Scientist: The target is a NUDIX hydrolase from Variovorax.

Target sequence: MSISDDTWPFSDAPNVACFTVRSIMNEAAPILLVFHDEDDGAWQMLPGGGADASEAMIVGLKQLVQLDETLVELANLPLGWFARREDKNSPWISRPRAEFPAD

Starting minibinder: RKRKKILVMNSEKEAYEYAEKIGKELPLYLFLILNSDNSFTVLVFDYETGEIERVELNSEIEVRAFYESL

Predicted structure:
Amino acid sequence: MSISDDTWPFSDAPNVACFTVRSIMNEAAPILLVFHDEDDGAWQMLPGGGADASEAMIVGLKQLVQLDETLVELANLPLGWFARREDKNSPWISRPRAEFPAD
Amino acid sequence: RKRKKILVMNSEKEAYEYAEKIGKELPLYLFLILNSDNSFTVLVFDYETGEIERVELNSEIEVRAFYESL
């Protein structure tokens, strides 16, 4: 499936801020864990391992979708849910945030 | 704690123009601008009070902490 600027599938604007990390944006680390925060609809895009706070980046949602078009599969991820996958070639599995394992 | 949203903007001018057009679905909107020196400007539009606040921050960590404090 091909995604273009004219077929934006998210209810959020393309410039909504996403919290991510430098390894995803600058070092091609795969996006493996996504949160759609219940309080404000913010997105978190993470590589699946722990990340140091000093690695934090904030970018627009469209910028992340351009890096990984599989994110469009999460356009309907409900507020307060997360999505996780084993690697970039695995399907996304979505669950309510309450089911996310405690660290 | 107020419901809020943060949006990435290219400039303060763009943020003010966007703020005029939005439907004001939330009491609080934050517009984030990355400055040329890699610092951040955040414009906070509070539609309950009518106030606009401008904050200068030096890192993504500070932006996230500021956002979460509101």
């Amino acid at each position: 499936m091909s995604i273009s600027d004219d077929t934006w599938p998210f209810s959020d604007a393309p410039n909504v801020a996403c919290f991510t990390v430098r390894s995803i944006m600058n070092e091609a680390a795969p996006i493996l864990l996504v949160f759609h925060d219940e309080d404000d609809g913010a997105w978190q895009m993470l590589p699946g391992g722990g990340a140091d706070a000093s690695e934090a980046m904030i970018v627009g949602l469209k910028q992340l979708v351009q890096l990984d078009e599989t994110l469009v599969e999460l356009a309907n991820l409900p507020l307060g849910w997360f999505a996780r996958r084993e690697d970039k070639n695995s399907p996304w599995i979505s669950r309510p945030r309450a089911e996310f394992p405690a660290d | 704690r107020k419901r809020k949203k943060i949006l990435v903007m290219n400039s303060e001018k763009e943020a003010y123009e966007y703020a005029e057009k939005i439907g004001k679905e939330l009491p609080l909107y934050l517009f984030l601008i990355l400055n040329s020196d890699n610092s951040f400007t955040v414009l906070v539009f509070d539609y309950e009070t009518g106030e606009i606040e401008r904050v200068e921050l030096n890192s993504e960590i500070e932006v996230r902490a500021f956002y979460e404090s509101l």

Every structure and outcome here is predicted, and none is measured.

Would the L7Y mutant bind more weakly than the starting design, or more strongly?

Colleague: More strongly, the predictions say, so L7Y is kept. On the binder's first strand, Tyr7 rests against the target's Asn15 and Val16, as leucine does, and the binder's Tyr18 gains a hydrogen bond to Asn15. The broad ring may cover this patch better.

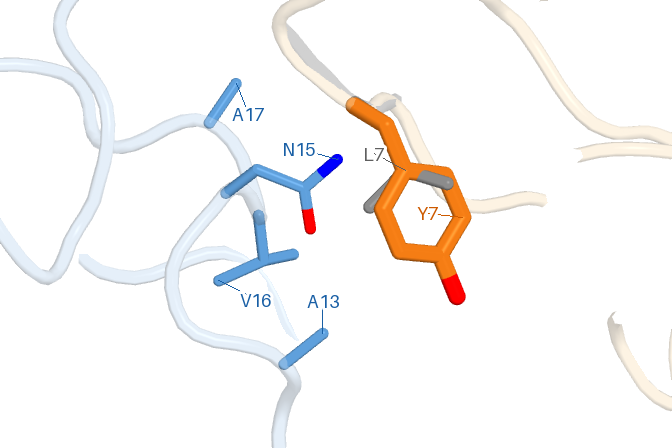
L7Y, with the old side chain gray, the new one orange, and target residues Ala13, Asn15, Val16 and Ala17 blue. Throughout, dashed lines are the polar contacts of just the one model drawn; the description keeps to bonds found in a majority of the models.

Scientist: What happens to affinity when Y7F is introduced?

Colleague: Predicted affinity holds steady, and Tyr7 stays. Phenylalanine lies against the same target residues, Asn15 and Val16, which suggests that the ring matters more than the hydroxyl.

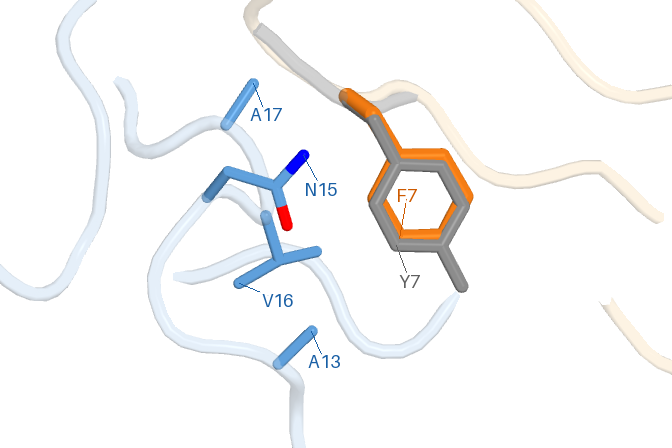
Y7F beside target residues Ala13, Asn15, Val16 and Ala17.

Scientist: Tell me what K4R does to the interaction.

Colleague: Nothing notable is predicted, so Lys4 remains. This first-strand lysine only grazes the target's Asp40, whereas arginine settles against it. The binder's Val8 also reaches target Val59 and Gly60, but its Lys5 leaves target Val16 and its Arg64 loses a hydrogen bond to target Gln44. The gains and losses may cancel.

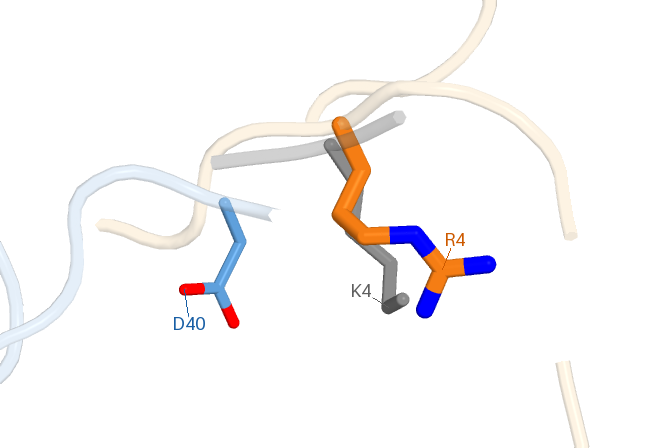
K4R beside target residue Asp40.

Scientist: Does Y18L disrupt association with the target?

Colleague: No, modelled association is about the same, and Tyr18 stays. Leucine at this first-helix position cannot make tyrosine's hydrogen bond to the target's Asn15 and hardly reaches that residue. The binder's Val8 gains contact with target Val59, which might compensate.

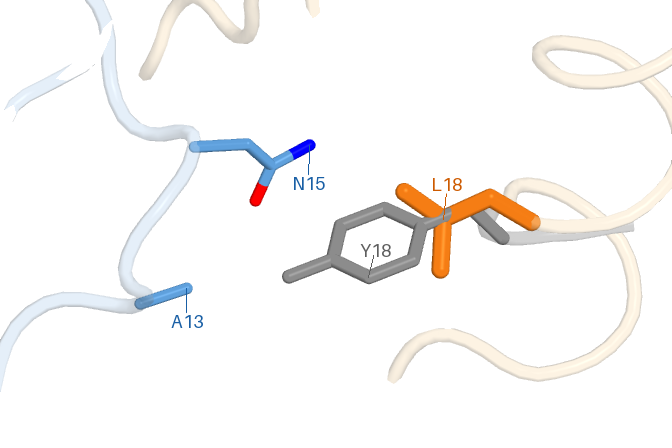
Y18L beside target residues Ala13 and Asn15.

Scientist: Would the E68R mutant bind more weakly than the best design so far, or more strongly?

Colleague: Stronger binding is expected, so E68R joins L7Y. Glu68, on the binder's second helix, has no lasting contact with the target, while arginine forms a salt bridge with the target's Asp37. With target Asp40 also nearby, a positive charge probably suits this acidic patch better than a negative one.

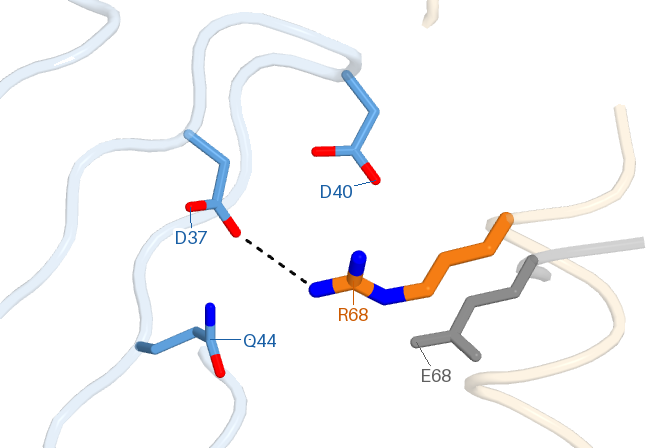
E68R beside target residues Asp37, Asp40 and Gln44.

Scientist: How does affinity respond to E60L?

Colleague: Computed affinity falls sharply, and Glu60 is retained. Both side chains sit on the second helix against the target's Ala56, Met57 and Ile58. Among other shifts, the binder's Val63 loses touch with Ile58, and its Tyr67 trades a hydrogen bond to the backbone of target Asp40 for another to that residue. Leucine's branched shape may unsettle the helix's fit, but the contacts don't fully explain so large a drop.

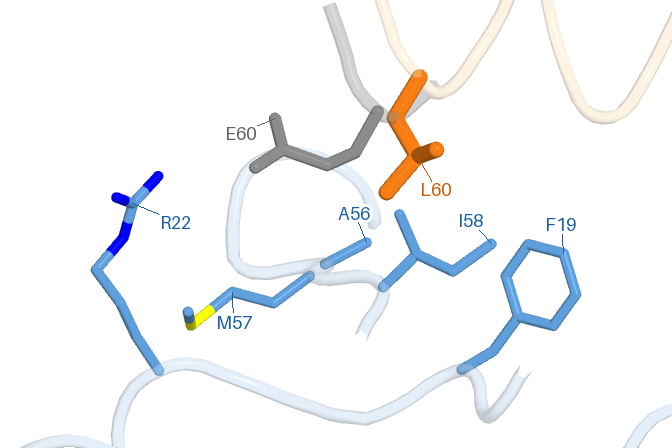
E60L beside target residues Phe19, Arg22, Ala56, Met57 and Ile58.

Scientist: What does E60D do to the interaction?

Colleague: It holds in the predictions, and Glu60 stays. The shorter aspartate still meets the target's Ala56 and Met57, and it hydrogen-bonds to the backbone of Ile58 where glutamate leans against that residue. The binder's Ile61 also picks up target Ser54. Either acid seems to fit.

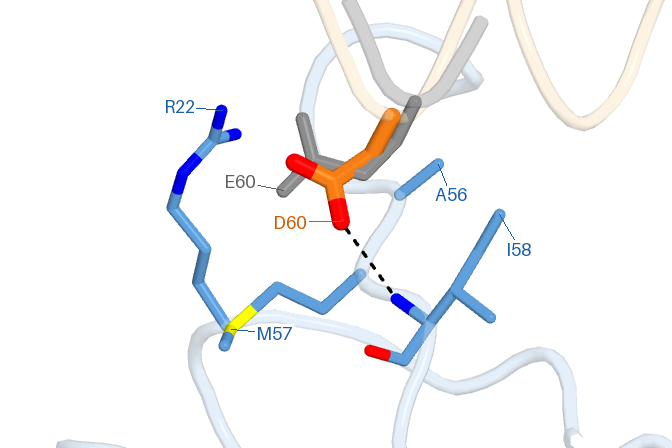
E60D beside target residues Arg22, Ala56, Met57 and Ile58.

Scientist: Does K5N disrupt the association?

Colleague: Yes, it is predicted to, so Lys5 remains. This first-strand lysine forms a salt bridge with the target's Asp12, while the short, neutral asparagine merely brushes target Asp40. The binder's Tyr7 also leaves target Val16, and its Tyr67 loses the bond to Asp40's backbone. New contacts from binder residues Lys4, Ile6 and Val8 apparently cannot make up for the missing charge pair.

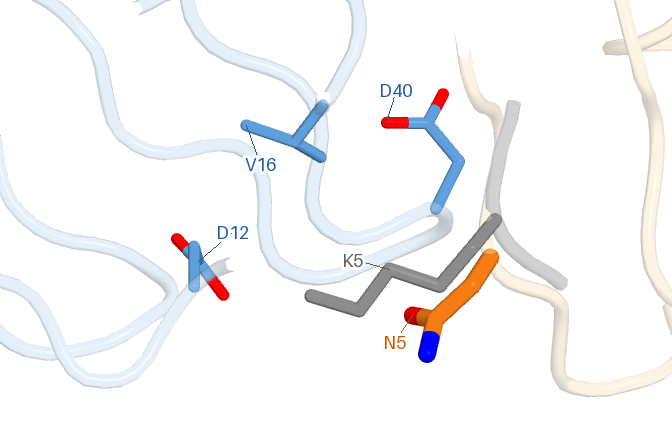
K5N beside target residues Asp12, Val16 and Asp40.

Scientist: Would R64H make binding weaker or stronger than in the best design so far?

Colleague: Weaker, by prediction, and Arg64 is kept. From the second helix, arginine lies against the target's Phe19 and hydrogen-bonds to its Gln44. Histidine preserves the Phe19 contact but loses the bond, plausibly because it lacks the reach.

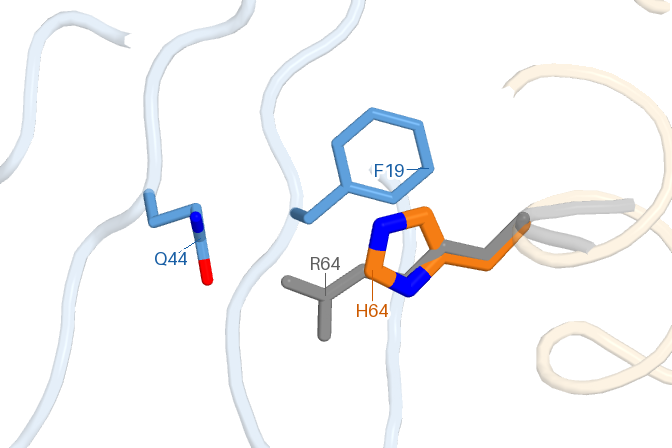
R64H beside target residues Phe19 and Gln44.

Scientist: And what happens to affinity with R64T?

Colleague: Modelled affinity falls, so this substitution is dropped too. Threonine touches the target's Phe19 but misses Gln44, and the binder's Tyr67 loses its bond to the backbone of target Asp40, despite some added packing elsewhere. Both replacements point to a need for a long hydrogen-bond donor.

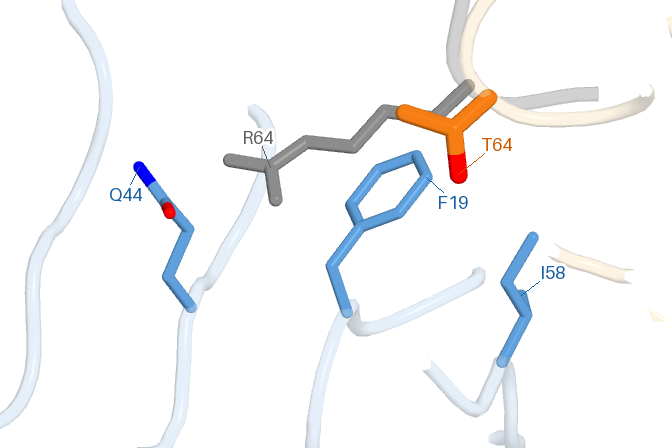
R64T beside target residues Phe19, Gln44 and Ile58.

Scientist: Tell me what Y18L does now that the binder carries Arg68.

Colleague: It loosens the predicted interaction, and Tyr18 stays. Leucine again gives up the hydrogen bond to the target's Asn15. This time the binder's Val8 gains nothing, and its Tyr7 shifts from target Val16 to Ala13. That may be why a previously neutral substitution now has a cost, though the contacts show no direct link to Arg68.

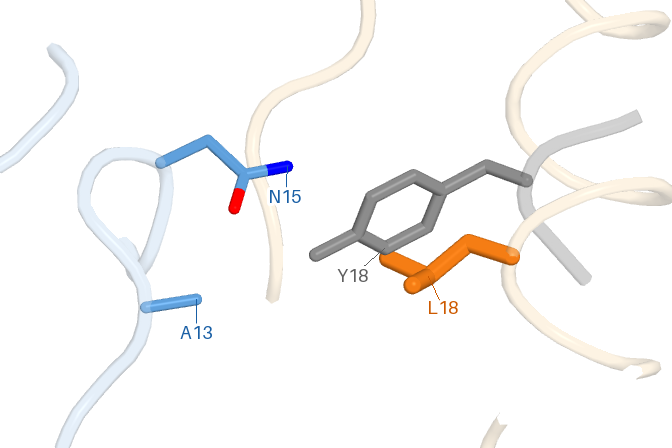
Y18L beside target residues Ala13 and Asn15.

Scientist: Is association disrupted by Y7Q?

Colleague: Yes, according to the predictions, so Tyr7 remains. Glutamine still meets the target's Asn15 and Val16 and adds a hydrogen bond to Asn15, while the binder's Arg64 gains a salt bridge with target Asp37. However, the binder's Tyr18 loses its own bond to Asn15, and its Tyr67 leaves target Phe19. Taken with leucine and phenylalanine, this suggests that position 7 prefers an aromatic ring.

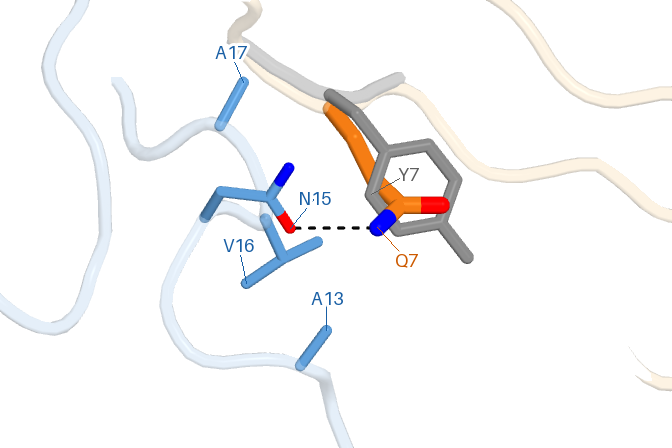
Y7Q beside target residues Ala13, Asn15, Val16 and Ala17.

Scientist: Would the I6W mutant bind more weakly or more strongly?

Colleague: Far more weakly in the predictions, so it is set aside. Like isoleucine, tryptophan on the first strand contacts the target's Ala17 and pairs with it backbone to backbone. It also reaches target Phe19, but the binder's Tyr67 loses its contact there. The bulky, rigid ring may crowd the site.

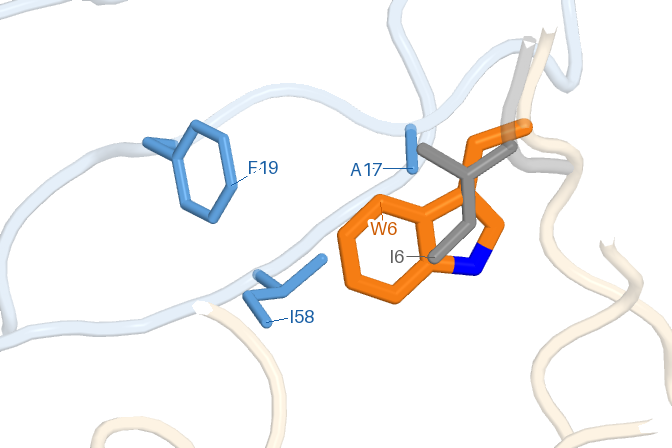
I6W beside target residues Ala17, Phe19 and Ile58.

Scientist: What happens to affinity when I6M goes in?

Colleague: Predicted affinity rises, and I6M is carried forward. Methionine keeps the backbone pairing and packing with the target's Ala17, and it reaches Phe19 without costing the binder's Tyr67 its contact. A flexible, unbranched chain seems to fill space that isoleucine leaves open and tryptophan overfills.

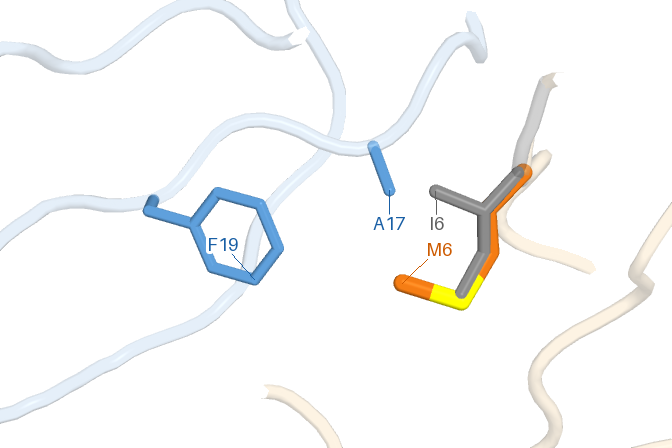
I6M beside target residues Ala17 and Phe19.

Scientist: What does E60A do to the interaction?

Colleague: Little change is expected, and Glu60 stays. In the best design so far, glutamate forms a salt bridge with the target's Arg22. Alanine loses that but still touches target Ala56, Met57 and Ile58. Meanwhile the binder's Arg64 gains packing against target Gln44, and its Tyr67 leaves target Phe19. The charge thus looks dispensable, so leucine's penalty more likely comes from its shape.

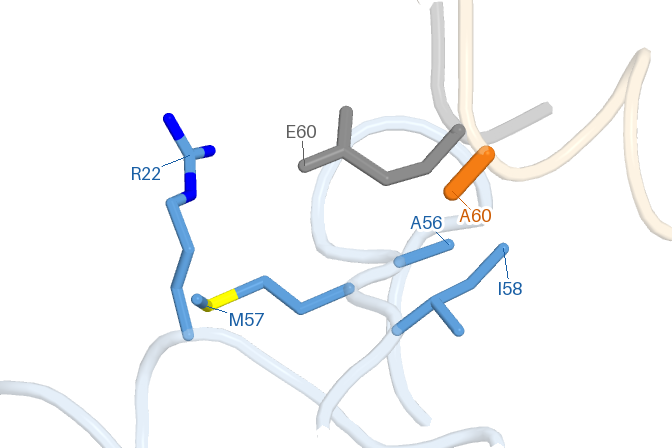
E60A beside target residues Arg22, Ala56, Met57 and Ile58.

Scientist: Does I61N disrupt the association?

Colleague: No, computed association is essentially unaffected, and Ile61 remains. On the second helix, isoleucine rests against the target's Ala53, whereas asparagine hydrogen-bonds to that residue's backbone. The polar contact appears to be a fair trade for the nonpolar one.

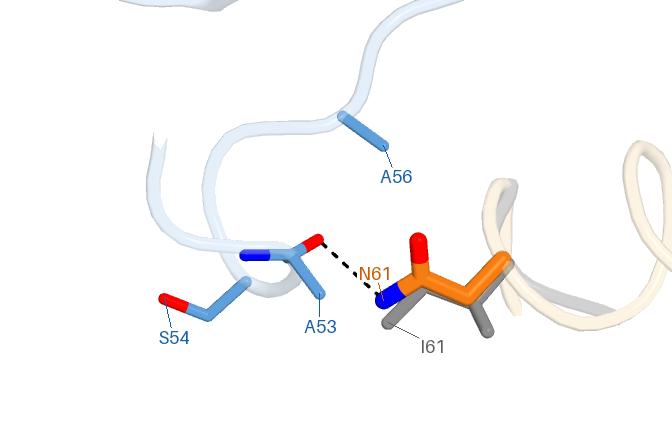
I61N beside target residues Ala53, Ser54 and Ala56.

Scientist: Which design is best overall?

Colleague: The I6M+L7Y+E68R mutant, which is predicted to bind far better than the start and has a confidently modelled interface.

Its sequence: RKRKKMYVMNSEKEAYEYAEKIGKELPLYLFLILNSDNSFTVLVFDYETGEIERVELNSEIEVRAFYRSL

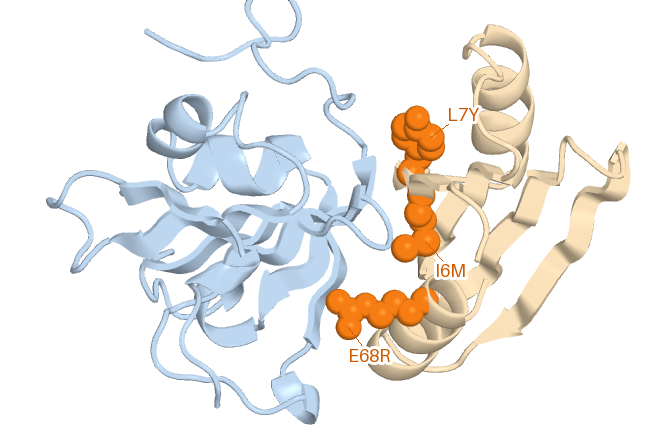
The final complex, with the target pale blue, the binder pale orange and the side chains of I6M+L7Y+E68R as orange spheres.

Scientist: So what does this target want from a binder?

Colleague: The predictions favor a binder strand whose positions 6 and 8 pair with the backbone of the target's Ala17 and Asn15. Along it, they favor lysine at 5 for target Asp12, flexible methionine at 6 for Ala17 and Phe19, and an aromatic ring at 7 over Asn15 and Val16. The binder's Tyr18 is worth keeping for its bond to Asn15.

On the second helix, they favor arginine at 64 to reach the target's Phe19 and Gln44, and arginine at 68 for its Asp37 and Asp40. The binder's Tyr67 spans target Phe19 and Asp40, and its Leu32 and Val63 cover target Ile58, though no substitution tests these positions. Binder position 4 tolerates arginine, 61 asparagine, and 60 either acid or alanine.

Above all, the predictions argue against tryptophan at 6 and leucine at 60. They also disfavor losing the charge at 5, the ring at 7 or the reach at 64.